Antibody variants against a Bacillota single-stranded DNA-binding protein

The surface this Fv covered on the Bacillota single-stranded DNA-binding protein comprised several strands, an adjoining helix and nearby loops, with hydrophobic patches set among glutamates. All structures and binding outcomes here were predicted computationally, not measured.

Target: MENNHVELKGTLTRNIEVSKSQKGNSFTKFTLKCLRDDQGTRFDYVGCIAFSEIAEELEKVGTSNTKFKIIGNLQTSSYKKDDQKIYSMNVVVESFELSNE

Starting Fv: VH: QVQLVQSGAEVKKPGASVKVSCKAFGYTLTDHSLHWVRQAPGQGLEWVGWILSSLGSTKYAQKFQGRVTMTRDTSISTAYMELSRLRSDDTAVYYCARLRRGYGYSYFDVWGQGTMVTVSS VL: DIQMTQSPSSVSASVGDRVTIACRASQDISDNLNWYQQRPGKAPQLLIYAADNLGSGVPSRFSGSGSGTDFTLTINSLQPEDFATYYCQQDSERPLTFGGGTKLEIK

Predicted starting complex, target first:
């Protein structure tokens, strides 16, 4: 049983771009614009990150306004800036498919 | 709990094909990618390739390109690996395994029990 | 392809002993190194990920260290269930590659 499971539908706000980390792994960060209610009046802008093959597969099909269903889990990362620890939280994408709404 | 259950042992002649199944329990097959890894008797482990179960996208190790096909049937939560033009050095246990990813890591968190494929003349 | 070399290929040890197993990568893989345990007739199971992180449910007597090309798995105070084969695996690039294994035998 998964402790941490996220399923979202939404649209990309920009084209997927894959980068290389310092460790040499492919990754992409992106924002998914998710409808909060069924009436189309409010949205959540959810931060997502994908690694390795998932990032590369996203790049093949992911342009601005592409609609996805994504499956993943919430993970945090942190770094120091000016002696402060800065946290971010993103959905780590494990799987996706195109959605036509 | 999460399990991957594979089809039974197979004995094949050189030149034949084999298709190994891997059924997912306790999670939705399309929520994760699936990898295939083999182990010849008394030998180490060798990566064969992966499938993204949701899309059906695949990538194969160069050694197997042109002889391996990975597919899935999401309606029965099952992935498949088919290896053609079998040779005696394809004799191995074939595992399916789920890859888990995150910040600074990826690893196989769930493995099938393995399927012995024996290729003999 | 990244070649992974394990040493020794086998080791005999007694319950309670401390054992170390080495793994060397043919090129710098940072900390992109996993360790798996395989008991006879069973599938591998995750032991250590990202060089030094214990997998879920793994006893604290296991530890990993290293970065770049040289990595070590250490087992403190061996238990009967630890007699198995251990594999390192790089996750820096495809194809994913494994070490040749180290068989830990009771003596």
């Amino acid at each position: 049983m998964e402790n941490n499971h996220v399923e979202l539908k939404g649209t990309l706000t920009r084209n997927i771009e894959v980068s290389k980390s310092q460790k040499g792994n492919s990754f992409t960060k992106f924002t998914l614009k998710c409808l909060r209610d069924d009436q189309g009046t409010r949205f959540d802008y959810v931060g997502c990150i994908a690694f390795s093959e998932i990032a590369e597969e996203l790049e093949k099909v992911g342009t601005s306004n592409t609609k996805f269903k994504i499956i993943g889990n919430l993970q945090t990362s942190s770094y120091k800036k000016d002696d402060q620890k800065i946290y971010s939280m993103n959905v780590v994408v494990e799987s996706f498919e195109l959605s036509n709404e | 709990q999460v399990q991957l259950v594979q089809s039974g042992a197979e004995v094949k002649k050189p030149g034949a094909s084999v298709k190994v199944s891997c059924k997912a329990f306790g999670y939705t097959l399309t929520d994760h990618s699936l990898h295939w890894v083999r182990q010849a008797p008394g030998q180490g482990l060798e990566w064969v390739g992966w499938i993204l179960s949701s899309l059906g996208s695949t990538k194969y190790a160069q050694k197997f390109q042109g002889r391996v096909t990975m597919t899935r049937d999401t309606s029965i939560s099952t992935a498949y690996m088919e290896l053609s033009r079998l040779r005696s050095d394809d004799t191995a246990v074939y595992y399916c395994a789920r890859l888990r990813r995150g910040y600074g890591y990826s690893y196989f968190d769930v493995w099938g029990q393995g399927t012995m494929v024996t290729v003999s003349s | 392809d990244i070649q992974m070399t394990q040493s020794p290929s086998s080791v005999s040890a007694s319950v309670g002993d401390r054992v170390t197993i080495a793994c060397r990568a043919s090129q710098d893989i940072s900390d992109n190194l996993n360790w798996y345990q395989q008991r006879p007739g069973k599938a591998p199971q995750l032991l250590i990920y990202a060089a030094d992180n214990l997998g879920s449910g793994v006893p604290s007597r296991f530890s990993g260290s290293g970065s770049g090309t040289d990595f070590t798995l250490t087992i403190n105070s061996l238990q009967p269930e630890d007699f198995a084969t251990y594999y390192c695996q790089q996750d820096s690039e495809r194809p994913l590659t494994f070490g040749g294994g180290t068989k830990l035998e009771i003596k």

Numbering is sequential along each chain. Binder residues are marked VH or VL, and unmarked residues are the target's. Initially, CDR-H2 lay across Ile54, Glu57 and Phe96, CDR-H3 reached Ile49, Phe51 and Glu94, and CDR-L1 met Lys23. Each trial was compared with the reference, the best design up to that point.

The first trial was VH Asp31→Asn, in CDR-H1, where the aspartate rested against Ile71. In the prediction, the substitution appeared neutral, and it was not kept. Asparagine preserved that contact, while Glu94 gained a hydrogen bond from VH His32 and lost its salt bridge to VH Arg101. The aspartate's charge was probably dispensable.

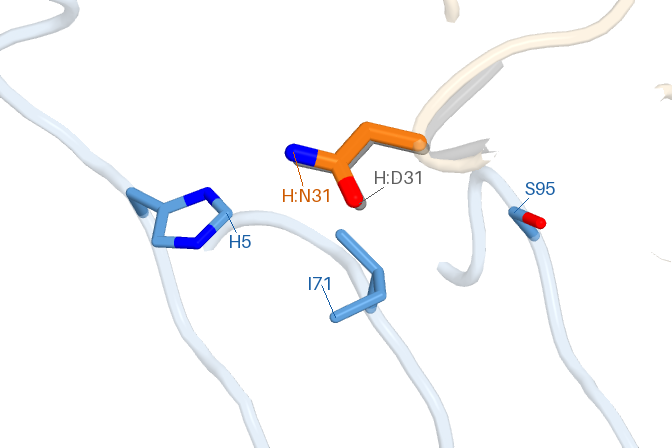
VH Asp31→Asn beside His5, Ile71 and Ser95, with the old side chain gray, the new one orange and target residues blue. Each close-up shows one of several predicted models, with close polar atoms joined by dashes; a bond that most other predictions lack is treated as absent in the text.

VH Ser54→Lys replaced a CDR-H2 serine that hydrogen-bonded to Ser95 and the Phe96 backbone. Per the model, binding moved downward from the reference. Lysine formed a salt bridge with Glu97, but both hydrogen bonds disappeared and VH Leu52 came away from Ser95 and Phe96. The ion pair apparently could not repay the loss of a close fit.

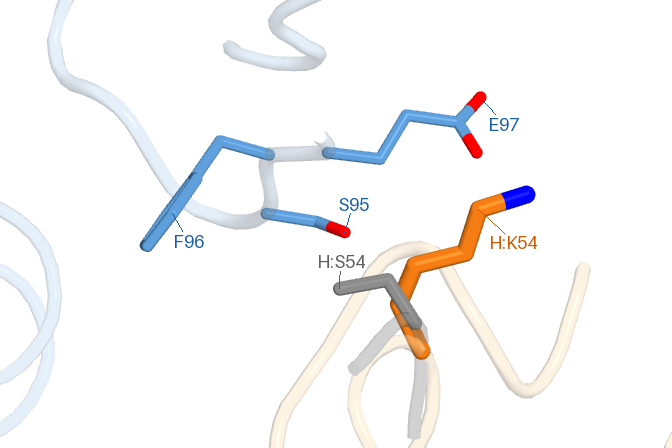
VH Ser54→Lys with Ser95, Phe96 and Glu97.

In CDR-H3, VH Leu99→Tyr/Tyr105→Ser changed a leucine that grazed Glu94 and a tyrosine hydrogen-bonded to Gln75. The change seemed to do nothing for predicted binding and was left behind. The new tyrosine also only grazed Glu94, and the serine found no lasting partner, suggesting that the lost hydrogen bond was worth little.

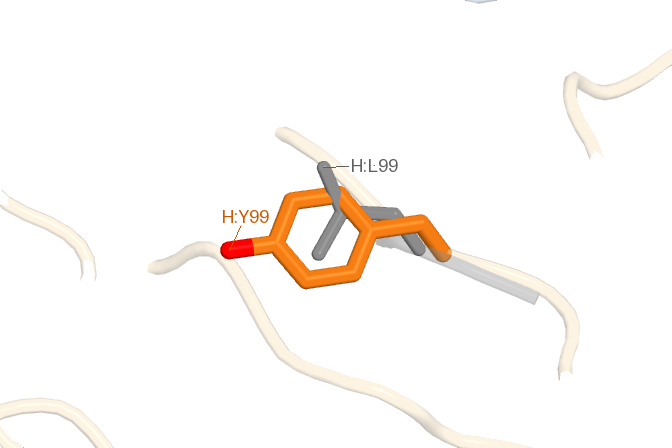
VH Leu99→Tyr, with no target residue near enough to be drawn.

VH Arg98→Ile/VL Asp91→Asn altered a CDR-H3 arginine paired with Glu2 and a CDR-L3 aspartate at the fringe of Asn25. As computed, the pair appeared to compromise binding. The asparagine stayed marginal, isoleucine held no stable contact, and VH Leu52, VH Ser54 and VH Arg101 each lost an interaction. Removing the Glu2 salt bridge was the likelier cause, although neither substitution was tested alone.

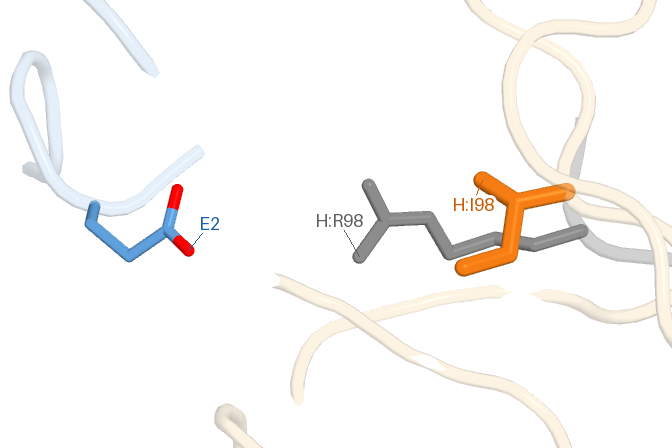
VH Arg98→Ile with Glu2.

VH Trp50→His/Arg101→Ile involved two residues facing the helix. The CDR-H2 tryptophan lay against Glu53 and Glu57, while the CDR-H3 arginine paired with Glu53 and Glu94, hydrogen-bonded to Ser52 and touched Ile54. Modelled binding fell below the reference. Histidine scarcely reached Glu53, and isoleucine leaned on Glu94, bonding to it and Asn73 through its backbone. Thinner coverage of the helix may explain the decline, but the blame could not be divided.

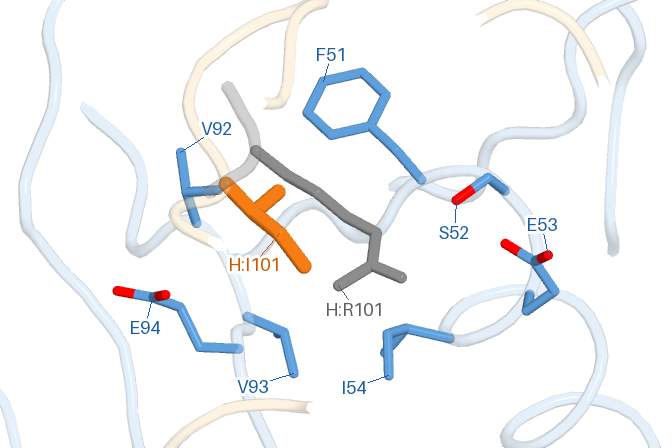
VH Arg101→Ile with Ser52, Glu53, Ile54 and Glu94.

VH Asp31→Val returned to the aspartate beside Ile71. This change seemed to hurt predicted binding. Valine touched both Ile71 and Glu94, yet CDR-H2 lost contacts with Ser95 and Glu97. Since asparagine had been tolerated, valine's branched, nonpolar side chain was a more plausible problem than the missing charge.

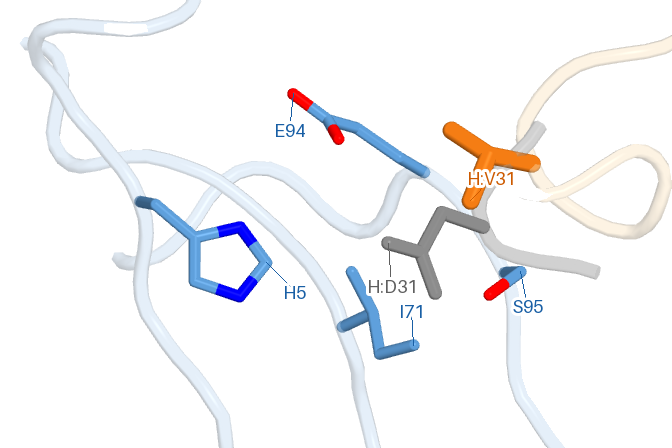
VH Asp31→Val with His5, Ile71, Glu94 and Ser95.

With the starting design still the reference, VH Leu55→Ile changed a CDR-H2 residue lying against Phe96 and Glu97. In the calculation it appeared to boost binding, and the variant became the reference. Isoleucine kept both partners, while Ser95 traded its hydrogen bond with VH Ser54 for one with the VH Asp31 backbone. Different branching may have seated the loops better, though the contacts gave no clear explanation.

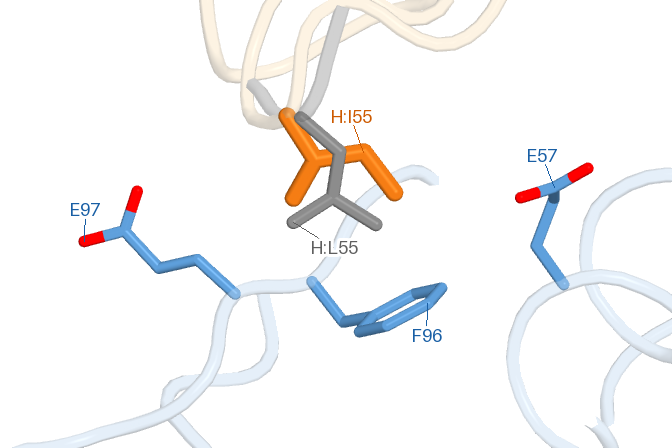
VH Leu55→Ile with Glu57, Phe96 and Glu97.

VL Asn32→Leu replaced a CDR-L1 asparagine that, in this reference, only brushed Lys23 and Asn25. Per the model, binding moved upward, and the substitution was carried forward. Leucine settled against Lys23, while Glu94 gained a hydrogen bond from VH His32 and a salt bridge from VH Arg100. Lysine has a long aliphatic stem, which probably suited a nonpolar neighbour.

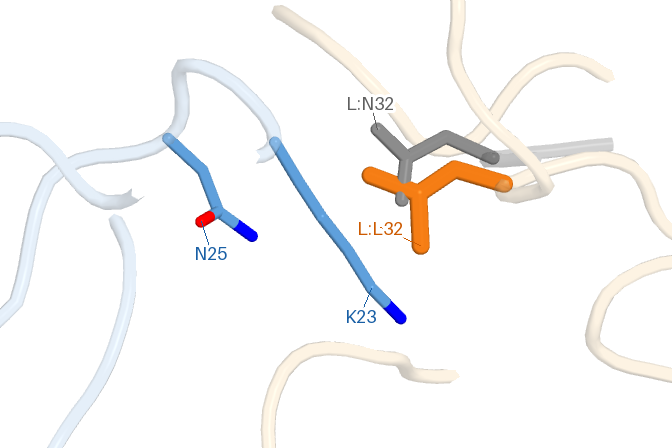
VL Asn32→Leu with Lys23 and Asn25.

VH Ser33→Leu/Arg101→His changed a CDR-H1 serine that hardly reached Glu94, along with the arginine then contacting Glu53, Ile54 and Glu94. The change seemed to help predicted binding, and both substitutions entered the reference. Leucine covered Glu53 and Ile54, while histidine replaced the Glu53 salt bridge with a hydrogen bond and retained the backbone bonds to Asn73 and Glu94. Leucine may have taken over the arginine's packing against the helix, but the contributions were not separated.

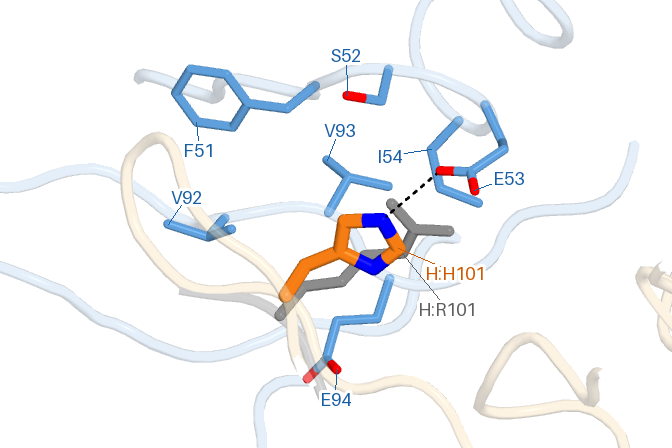
VH Arg101→His with Phe51, Glu53, Ile54 and Glu94.

VH Leu33→Tyr/VL Ser92→Tyr replaced that leucine on Glu53 and Ile54, plus a CDR-L3 serine skimming Lys23, Gly24 and Asn25. In the prediction, the pair appeared to weaken binding and was dropped. VH Tyr33 kept the helix contacts and VL Tyr92 met Gly24, but VH Leu52 lost Ile54 and VH Tyr103 no longer lay against Gln75. Either ring could have crowded its neighbours.

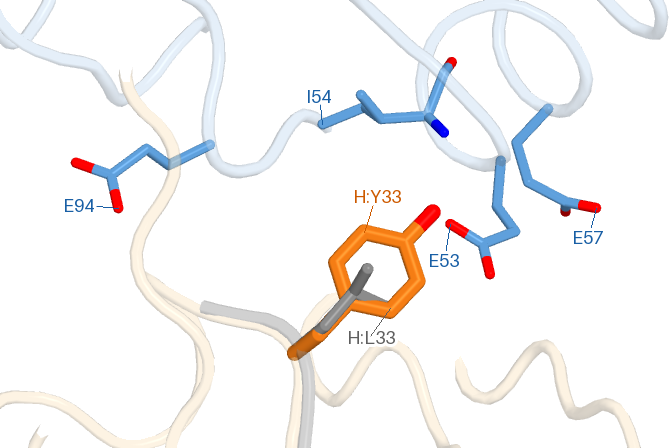
VH Leu33→Tyr with Glu53, Ile54, Glu57 and Glu94.

VH Gly26→Phe/Tyr103→His involved a CDR-H1 glycine outside the interface and the CDR-H3 tyrosine spread over Ile49, Phe51, Gln75, Ser77 and Val92. Modelled binding moved neither up nor down, so the reference stood. Phenylalanine found no partner. Histidine lost Val92 but kept the rest, including a backbone hydrogen bond to Gln75, so a smaller ring apparently sufficed.

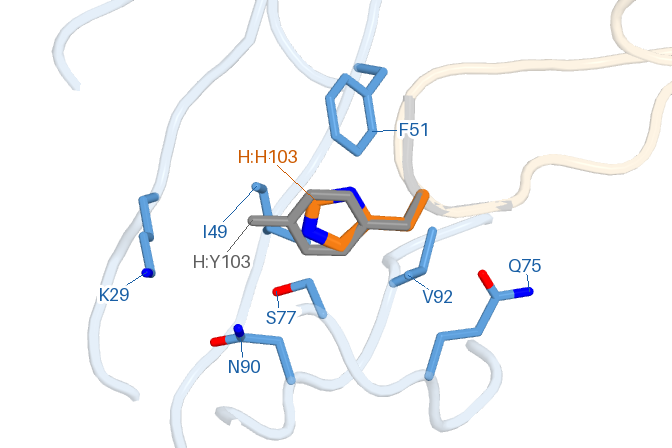
VH Tyr103→His with Ile49, Phe51, Gln75, Ser77 and Val92.

VH Gly104→Glu added a side chain where the CDR-H3 backbone hydrogen-bonded to Asn25. The change seemed to make no difference to computed binding and was not retained. Glutamate preserved that bond, touched Phe51 and formed a salt bridge with Lys23. The cost of desolvating the carboxylate may have cancelled these gains.

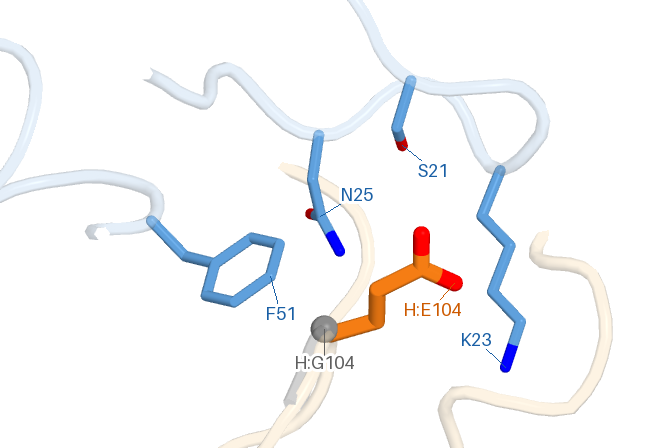
VH Gly104→Glu with Ser21, Lys23, Asn25 and Phe51.

VH Leu99→Lys revisited a leucine now on the margins of Glu53 and Glu94. As predicted, the effect on binding appeared neutral, leaving the reference unchanged. Lysine paired with Glu53, which also gained a hydrogen bond from VH His35, but VL Arg94 switched from Glu53 to Glu56. This looked like a reshuffling of charge partners with little net benefit.

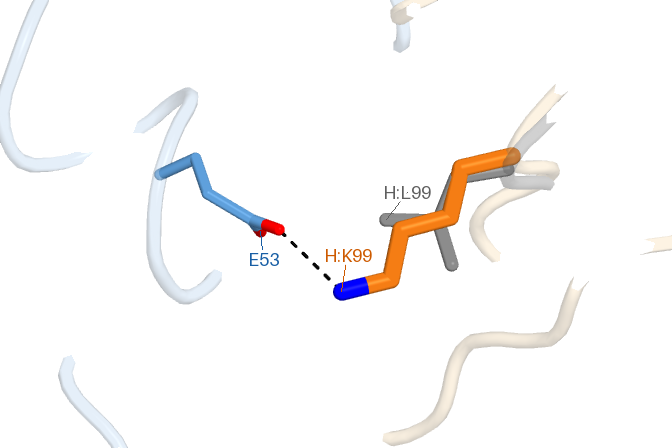
VH Leu99→Lys with Glu53.

VH Gly102→Ala/Tyr105→Gly changed a CDR-H3 glycine lightly touching Phe51, Gln75 and Val92, and the tyrosine bonded to Gln75. Per the model, binding stayed level, and neither was adopted. Alanine remained peripheral and the tyrosine's bond vanished. VH His101 gained Phe51 and Gln75 but lost Asn73, and VH Leu33 lost Ile54, so gains and losses perhaps balanced.

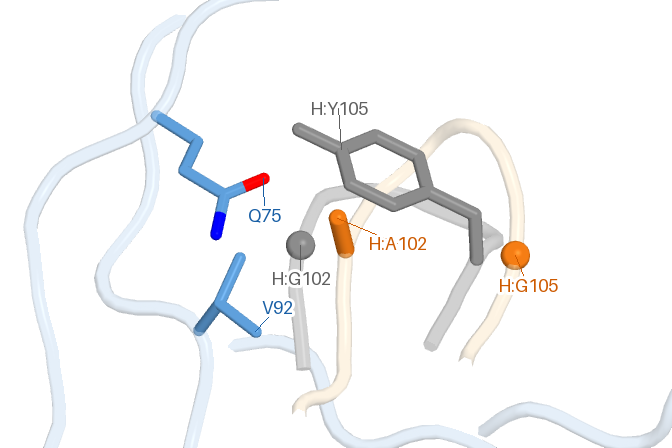
VH Gly102→Ala/Tyr105→Gly with Gln75 and Val92.

VH Gly104→Glu/VL Ser30→Gly altered the glycine bonded to Asn25 and a CDR-L1 serine resting on Lys23. The change seemed to leave predicted binding where it was, and the reference held. Glutamate again touched Lys23 and Phe51, this time hydrogen-bonding to Ser21 without forming the salt bridge, while VL Gly30 lost hold of the target. Neither side chain looked decisive.

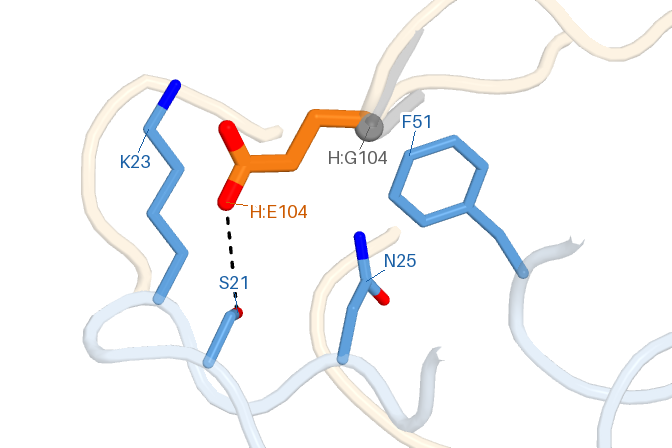
VH Gly104→Glu among Ser21, Lys23, Asn25 and Phe51.

The best design overall carried VH Ser33→Leu/Leu55→Ile/Arg101→His and VL Asn32→Leu. It was predicted to bind far better than the start, with a confidently modelled interface.

Final Fv: VH: QVQLVQSGAEVKKPGASVKVSCKAFGYTLTDHLLHWVRQAPGQGLEWVGWILSSIGSTKYAQKFQGRVTMTRDTSISTAYMELSRLRSDDTAVYYCARLRHGYGYSYFDVWGQGTMVTVSS VL: DIQMTQSPSSVSASVGDRVTIACRASQDISDLLNWYQQRPGKAPQLLIYAADNLGSGVPSRFSGSGSGTDFTLTINSLQPEDFATYYCQQDSERPLTFGGGTKLEIK

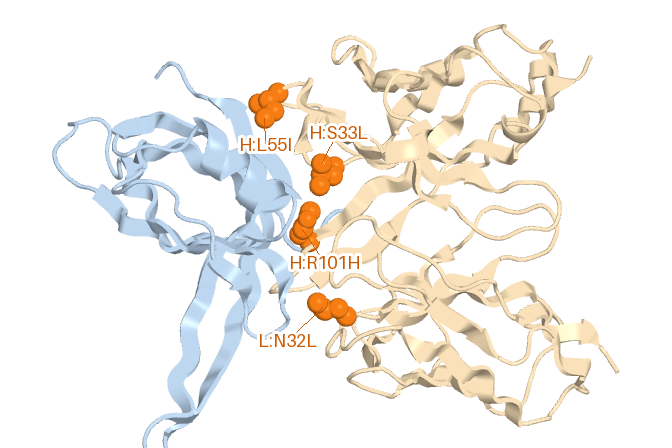
The final complex, with the target pale blue, the binder pale orange and side chains that differ from the start as orange spheres.

On this target, the predictions favored medium-sized aliphatic side chains: isoleucine at VH 55 against Phe96 and Glu97, leucine at VL 32 against Lys23, and leucine at VH 33 on the helix, tested together with histidine at VH 101. Around these, the preferred interface kept VH Trp50 and VH Leu52 on the helix, a small hydrogen-bonding residue at VH 54, a polar one at VH 31, arginines at VH 98 and VH 100 facing Glu2, and a ring at VH 103 over Ile49 and Phe51.

The predictions argued against lysine at VH 54, valine at VH 31, paired tyrosines at VH 33 and VL 92, and the double substitutions that removed VH Trp50 or VH Arg98. New salt bridges from VH 54, VH 99 or VH 104 brought no expected gain, suggesting that close fit mattered more than added charge, even on this acidic surface.